# Reading a minibinder's interface with the FMN reductase RutF

The target is RutF, an NADH-dependent FMN reductase from Methanomassiliicoccales, possibly represented here by a single domain.

Target sequence: MIDRRALHELTYGMYIIGAAEGGADNGQVSNTLFQVASEPTLVSVCINKVNRTHGMIKRSGAFAVSVLSKTAPMSLINLFGFHHGFDVEKFKEIPHRSADNGAPMVLSHTLAYIEVSVMSSLDAVTHTIFLGQVTSAGMLQEGEPMTYEFYRTVLKGHTPVTAPTFRPQERPPEIKG

Starting 77-residue binder: NELSEEELDELYHDMMFEFFGSDFSMNNREEIERFLETPFLERFLERRGLSEEQREQFKDLVLEEMLEFIAEEKKEQ

Backbone model:
């Protein structure tokens, strides 16, 4: 038996993953990016196989990470998120640039950039985990990082009615019996 | 046979996590309904062993939540 509330206690950051292929750019929000090792500097990102960005990373062997600031508006997040389809030119109306590996980076409401060269990948059934070496990284702005929990509970306003332990609170609600 | 409010909230959270960053267009009712009929969402629901009534209950929730979110986004420009 898997109590799904236990999985909701996991914490994540918020990022935009950019990829480029054949002169085309794309990007998507992701919460499943982690630093794996410090030396060599390795990160991993988990991308749903149904996403356009998945195929672009797999074929190009490269991606870029834009580390979202807590100031990022919902409009920016939704541009790279669940609300937009394949036909949207996501970078057209926002400050961006290409990394040295060709992948696009978002320059508004982002604290830092990280350029990654893919070393290997792991098939995770519905997703692929891409493991890569960081080839470049730098600071863009000062600020507090966006978290998935802040996005989910504050920006979207979707708080589980009966799962208060999912909230990153100082203390749990009262416990009965 | 119906899902409880807690079960619906948990399932919605799992769906949002599963498809976070996906390229599905969700800008209006027709597009949301198209997503709800994709084999990707069908497999997501099937893996969880939901009855047909529970699947329809959940799809109705998703449609309602997404339409509300779109309406709120337009106001908060």
């Amino acid at each position: 038996m898997i109590d799904r509330r236990a999985l909701h206690e996991l914490t994540y950051g918020m990022y935009i993953i950019g990829a480029a292929e054949g002169g085309a750019d794309n990007g998507q929000v992701s919460n499943t990016l982690f630093q794996v090792a410090s030396e060599p500097t390795l990160v991993s990102v988990c991308i749903n196989k149904v996403n356009r960005t998945h195929g672009m990373i797999k074929r190009s062997g490269a991606f870029a990470v834009s580390v979202l600031s807590k100031t990022a508006p919902m409009s920016l997040i939704n541009l790279f998120g669940f609300h937009h389809g394949f036909d949207v030119e996501k970078f057209k109306e926002i400050p961006h640039r290409s990394a040295d590996n060709g992948a696009p980076m978002v320059l508004s409401h982002t604290l830092a950039y990280i350029e990654v060269s893919v070393m290997s990948s792991l098939d995770a059934v519905t997703h692929t985990i891409f493991l890569g070496q960081v080839t470049s990284a730098g600071m863009l702005q000062e600020g507090e990082p966006m978290t998935y929990e802040f996005y989910r509970t504050v920006l979207k306003g979707h708080t589980p009615v009966t799962a208060p332990t999912f909230r990153p609170q100082e203390r749990p609600p009262e416990i009965k019996g | 046979n119906e899902l409880s409010e807690e079960e619906l909230d948990e399932l919605y959270h799992d769906m949002m996590f599963e498809f976070f960053g996906s390229d599905f267009s969700m800008n209006n009712r027709e597009e949301i309904e198209r997503f709800l009929e994709t084999p990707f969402l069908e497999r997501f629901l099937e893996r969880r062993g939901l009855s047909e009534e529970q699947r329809e209950q959940f799809k109705d929730l998703v449609l309602e939540e997404m339409l509300e979110f779109i309406a709120e986004e337009k106001k908060e420009q």

The target's site included a charged helix bearing R4, R5 and H8, a strand running through V29 and S30, loops presenting V50, F82 and H83, and a helix carrying Y148, R152 and K156. All structures and outcomes here were computed, and none was tested experimentally.

Each candidate was built from the current lead, initially the starting binder, and compared with it. Mutations always refer to binder residues.

## Helix 1 and the following loop

The first candidate combined E5→R, E10→Q and D14→L. E5 had no steady contact, E10 lay against target H8, and D14 formed a salt bridge with target R4 and a hydrogen bond with H8. The candidate ranked worse and was dropped. Q10 only grazed R4, while L14 rested against it without either polar bond. Losing acidic residues beside a positively charged helix was a plausible cause.

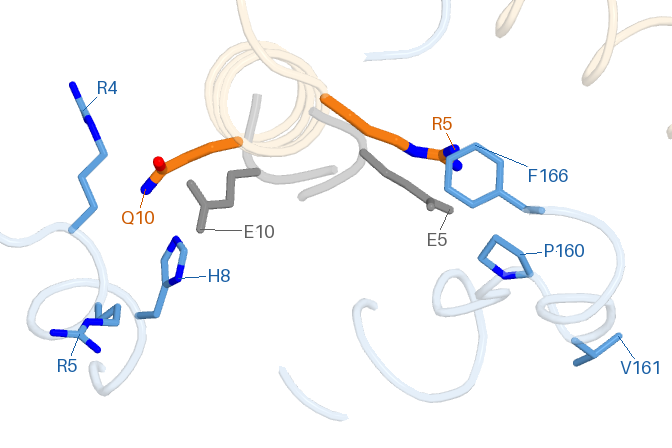
E10→Q and E5→R near target R4, R5, H8 and V161, with old side chains gray, new ones orange and target residues blue. Each close-up shows one of several predicted models, with close polar atoms joined by dashes; the text counts only contacts that most of the models share.

Next came F20→M and I70→N. F20, just past helix 1, sat among target M14, V29, S30, N31, Y148 and Y151, whereas I70 had no lasting contact. Predicted affinity rose, and this became the current lead. M20 kept the V29, S30, N31 and Y148 contacts and added a backbone hydrogen bond to target N51. Flexible methionine may have fitted better than a rigid ring, although N70, also without steady contact, could have helped indirectly.

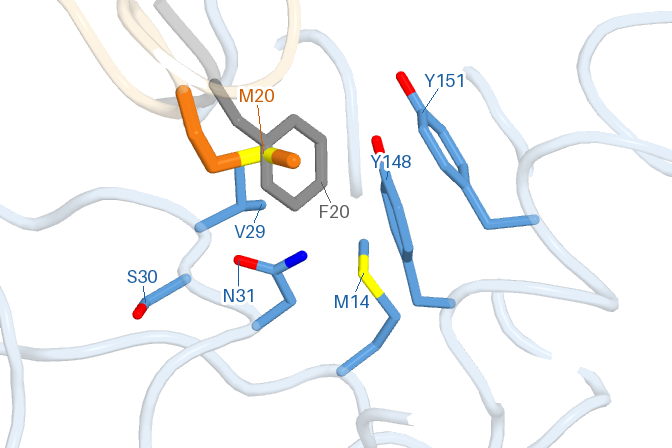
F20→M among target M14, V29, S30, N31, Y148 and Y151.

M16→E, E18→D and F69→I followed. M16 had touched target F82, E18 had hydrogen-bonded to target N48 and T126, and F69 had leaned on target N78 and H83. Computed binding went up, and all three were carried forward. E16 formed a salt bridge with target K156, D18 made backbone hydrogen bonds with N48 and H127, and I69 retained only H83. The charge pair and shorter acid offered likely explanations, but neither was isolated.

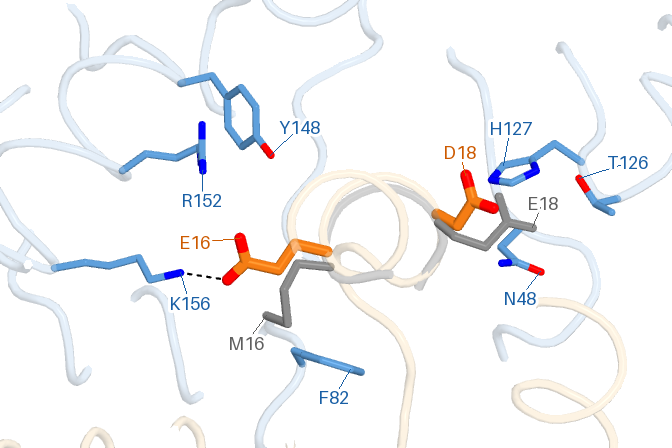
E18→D and M16→E with target N48, F82, T126, H127 and K156.

## The supporting helices

Another candidate joined L11→A, F40→H and I69→F. L11 had no steady contact, F40 in helix 3 touched target V50, and I69 in helix 4 touched target H83. The set was predicted to strengthen binding and became the current lead. H40 stayed against V50, and the restored F69 reached target N78 again, perhaps because its ring covered more surface. Both directions of the swap at 69 had thus accompanied gains, leaving its own contribution uncertain.

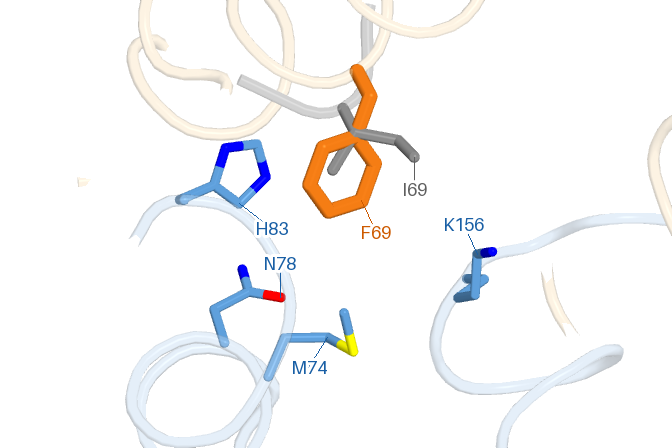
I69→F near target M74, N78, H83 and K156.

Y12→F, N28→T and L61→F altered residues that had no consistent contact with the target. Predicted affinity held level, so the current lead stayed. The replacements made no steady contacts either, and hydrogen bonds appearing elsewhere brought no evident benefit.

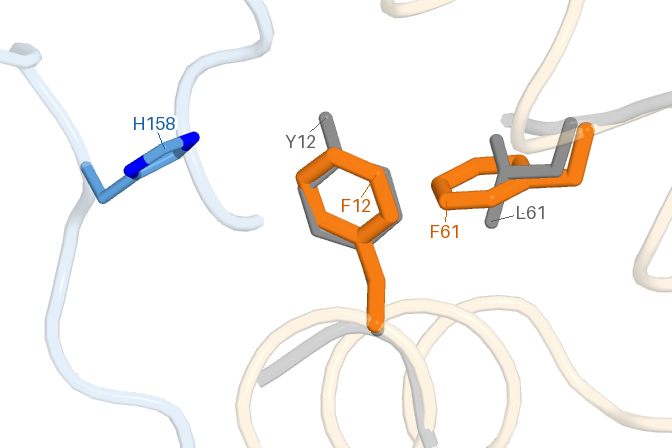
Y12→F and L61→F, shown with target H158.

S4→T and R34→A, also away from the target, were tried with E73→V, where the glutamate brushed target N78. The candidate ranked about the same and was not kept. V73 settled against target M74, S75 and N78, showing that extra contact need not improve a prediction.

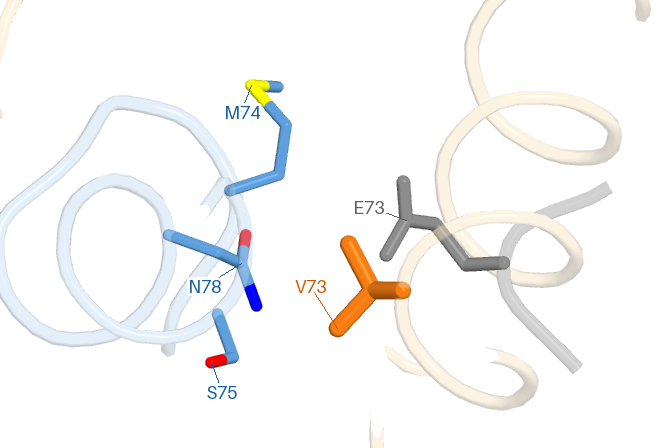
E73→V beside target M74, S75 and N78.

H40→Y and N70→S replaced a residue resting on target V50 and one skimming target H83. Computed binding was essentially unchanged, and neither was retained. Y40 still met V50, while S70 had no steady partner. Position 40 apparently accommodated several kinds of ring.

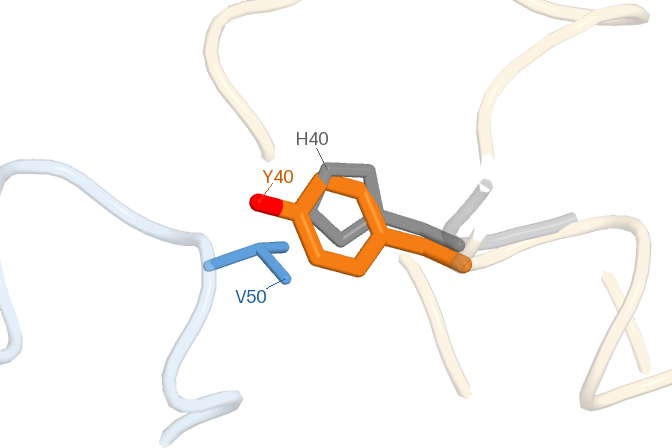
H40→Y next to target V50.

In helix 3, R43→Q was paired with R47→W. R43 had no steady partner, and R47 only grazed target V125 and T126. With a similar ranking, the current lead remained. W47 lay against both residues and Q43 brushed T126, but covering this patch seemed to offer little.

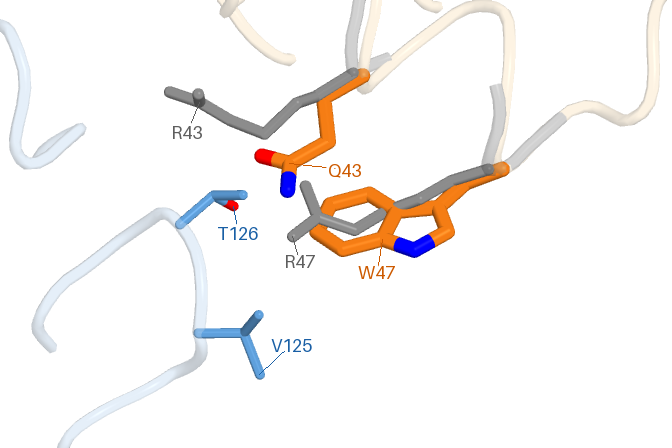
R47→W and R43→Q near target V125 and T126.

## Along helix 1 and across the loop

F17→L, F19→P and S25→E came next. F17 had nestled against target Y12 and T32, F19 had rested on target F82, and S25 had skimmed target G85. Predicted affinity fell sharply, and the candidate was discarded. No reliable bound arrangement emerged, so new contacts could not be read. Removing aromatic packing might have been responsible, as might proline, which lacks the backbone NH that helices use for hydrogen bonding.

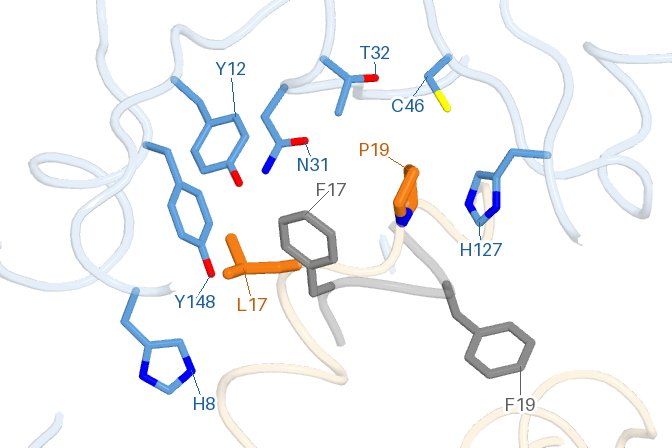
F17→L and F19→P, shown with target Y12, N31, T32 and H127.

E10→L, R55→K and E73→V were then combined. E10 lay on target H8, R55 had no steady contact, and E73 lightly touched target N78. Computed binding stayed about level, leaving the current lead in place. L10 met target R5 and H8, K55 stayed clear, and V73 merely brushed N78. Position 10 therefore seemed not to require an acid.

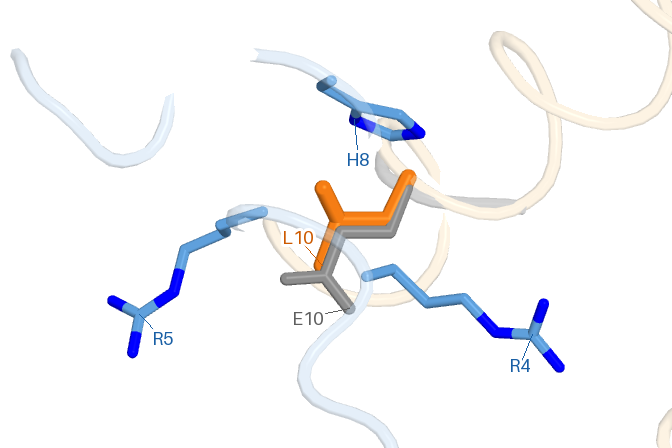
E10→L beside target R4, R5 and H8.

The next set was E5→W, S22→Y and R48→H. E5 had no steady partner, S22 grazed target N51, G81, F82 and H84, and R48 lay against target R4 despite their like charges. These mutations were predicted to weaken binding and were rejected. W5 skimmed target T165, H48 drew back from R4, and Y22 met target V50, while binder M26 lost target H83. A bulky residue at 22 may have displaced the loop.

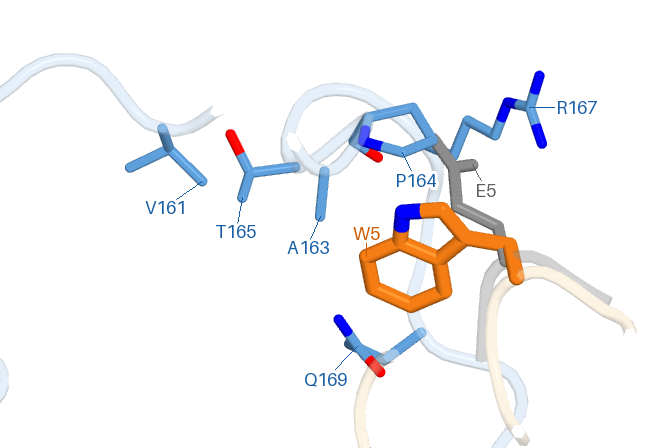
E5→W near target V161, P164, T165 and R167.

F19→H, S22→H and H40→I changed the ring on target F82, the serine beside it and the ring on target V50. Computed binding went down, so none was adopted. H19 and I40 kept those partners, and H22 touched F82 and hydrogen-bonded to its backbone. However, binder M26 lost both target F82 and H83. This again suggested crowding at 22, though the other mutations could have contributed.

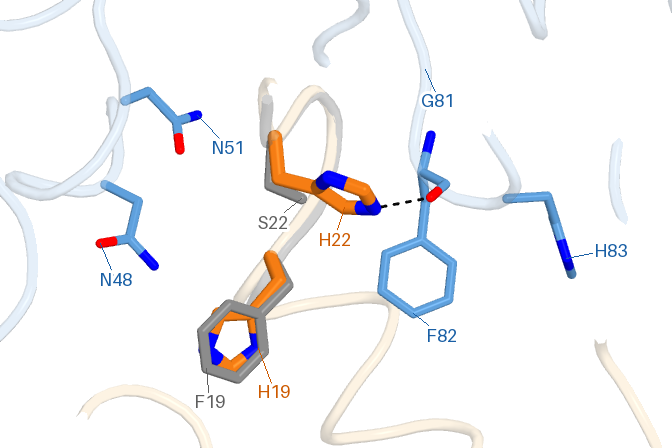
S22→H and F19→H near target N51, G81, F82 and H83.

D18→N, S22→A and R43→Q were tested together. D18 made backbone hydrogen bonds with target N48 and H127, S22 had only glancing contacts, and R43 had no steady ones. The ranking hardly moved, and the current lead stood. N18 preserved both bonds, A22 kept a light touch, and Q43 stayed clear. Size seemed to matter more than charge at 18, or the hydroxyl at 22.

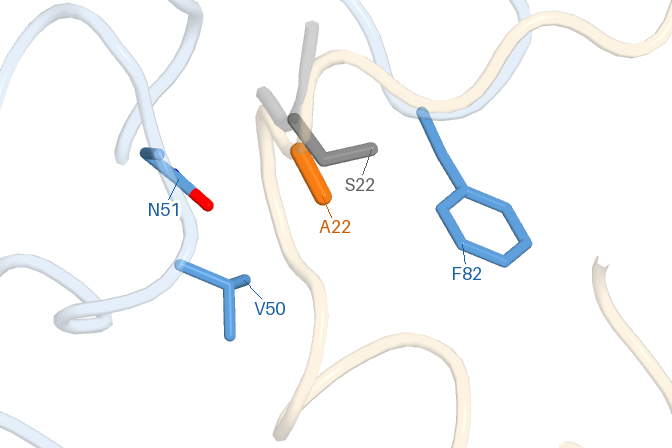
S22→A near target V50, N51 and F82.

D18→E was paired with E73→V, replacing the aspartate against target N48 and H127 and the glutamate skimming target N78. The pair was predicted to diminish binding and was set aside. E18 kept N48 but traded H127 for target T126, while V73 met target M74, S75 and N78. Because V73 had appeared in neutral candidates, the longer side chain at 18 was the likelier cause.

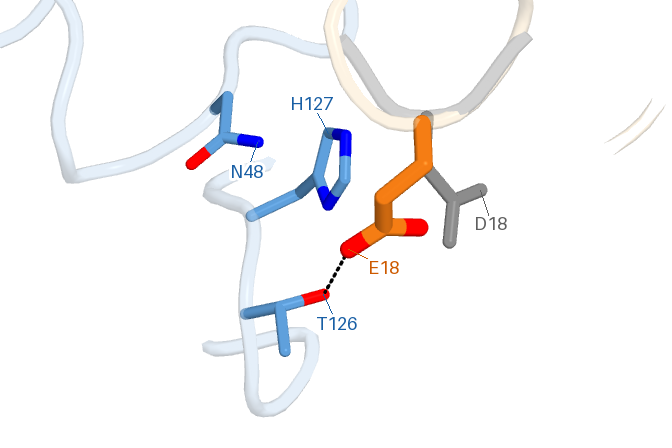
D18→E with target N48, T126 and H127.

Another candidate carried E6→N, D14→I and D23→R. E6 brushed target R5, and D14 hydrogen-bonded to target H8. D23 bonded to the backbone of target R52, touched target F86 and formed a salt bridge with target K90. This candidate ranked far worse and was dropped. Its placement was too uncertain to assign contacts. Arginine at 23 would probably have repelled K90, and isoleucine at 14 could not supply a side-chain hydrogen bond.

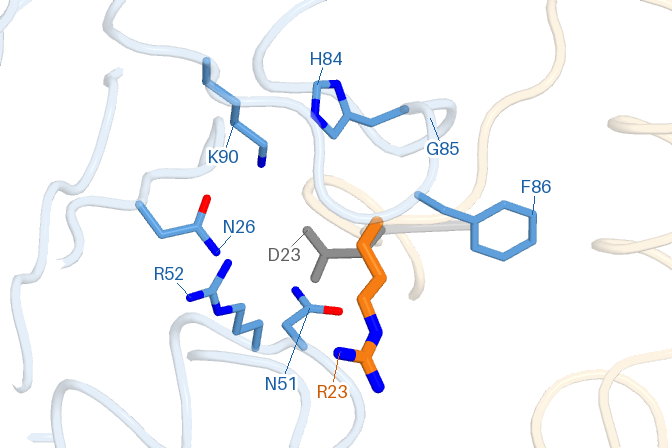
D23→R, shown with target R52, G85, F86 and K90.

F24→S and S25→N altered loop residues that rested on target V50 and grazed target G85, respectively. Predicted affinity was much the same, and the pair was not kept. S24 left V50, and binder M26 lost target F82, but N25 hydrogen-bonded to the G85 backbone. The gains and losses may have offset each other.

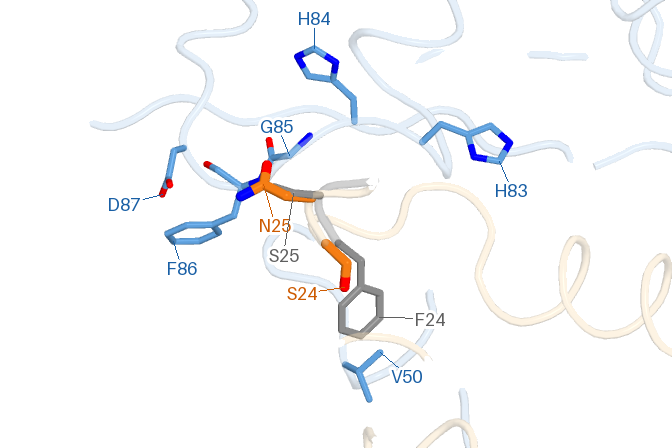
F24→S and S25→N near target V50, H84, G85 and F86.

## The interface as a whole

The best design was the fourth candidate, which carried L11→A, M16→E, E18→D, F20→M, F40→H and I70→N. It ranked far better than the starting binder, with a confidently modelled interface.

Final sequence: NELSEEELDEAYHDMEFDFMGSDFSMNNREEIERFLETPHLERFLERRGLSEEQREQFKDLVLEEMLEFNAEEKKEQ

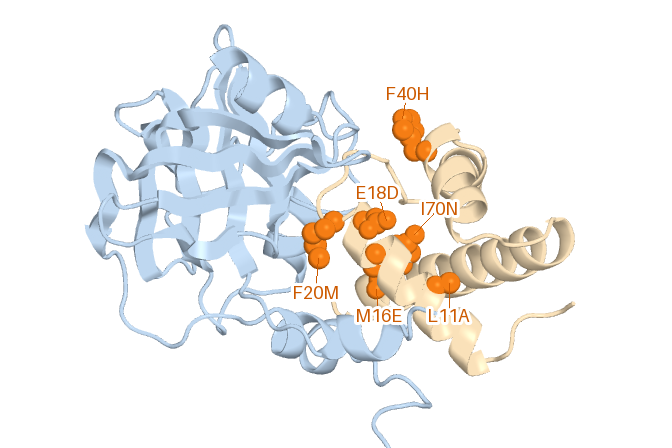
The final complex, with the target pale blue, the binder pale orange and side chains differing from the start as orange spheres.

Because mutations came in groups, preferences at single positions remained inferences. The predictions favored an interface carried by helix 1 and its following loop. Its nonpolar contacts came from binder F17 against target Y12 and T32, flexible M20 against target V29 through N31 and Y148, and F19, M26 and M66 around target F82. Binder rings at 40 and 69 covered target V50 and H83.

Around these, the predictions favored acids at binder 14, 16 and 23, facing target H8, K156 and K90, respectively. They also favored a short polar residue at 18, either aspartate or asparagine, and a small one at 22. The changes to avoid were those found in poorer candidates, notably hydrophobic residues at 14, glutamate at 18, bulk at 22, arginine at 23, and loss of the phenylalanines at 17 and 19. Extra packing from 47 or 73 brought no predicted advantage.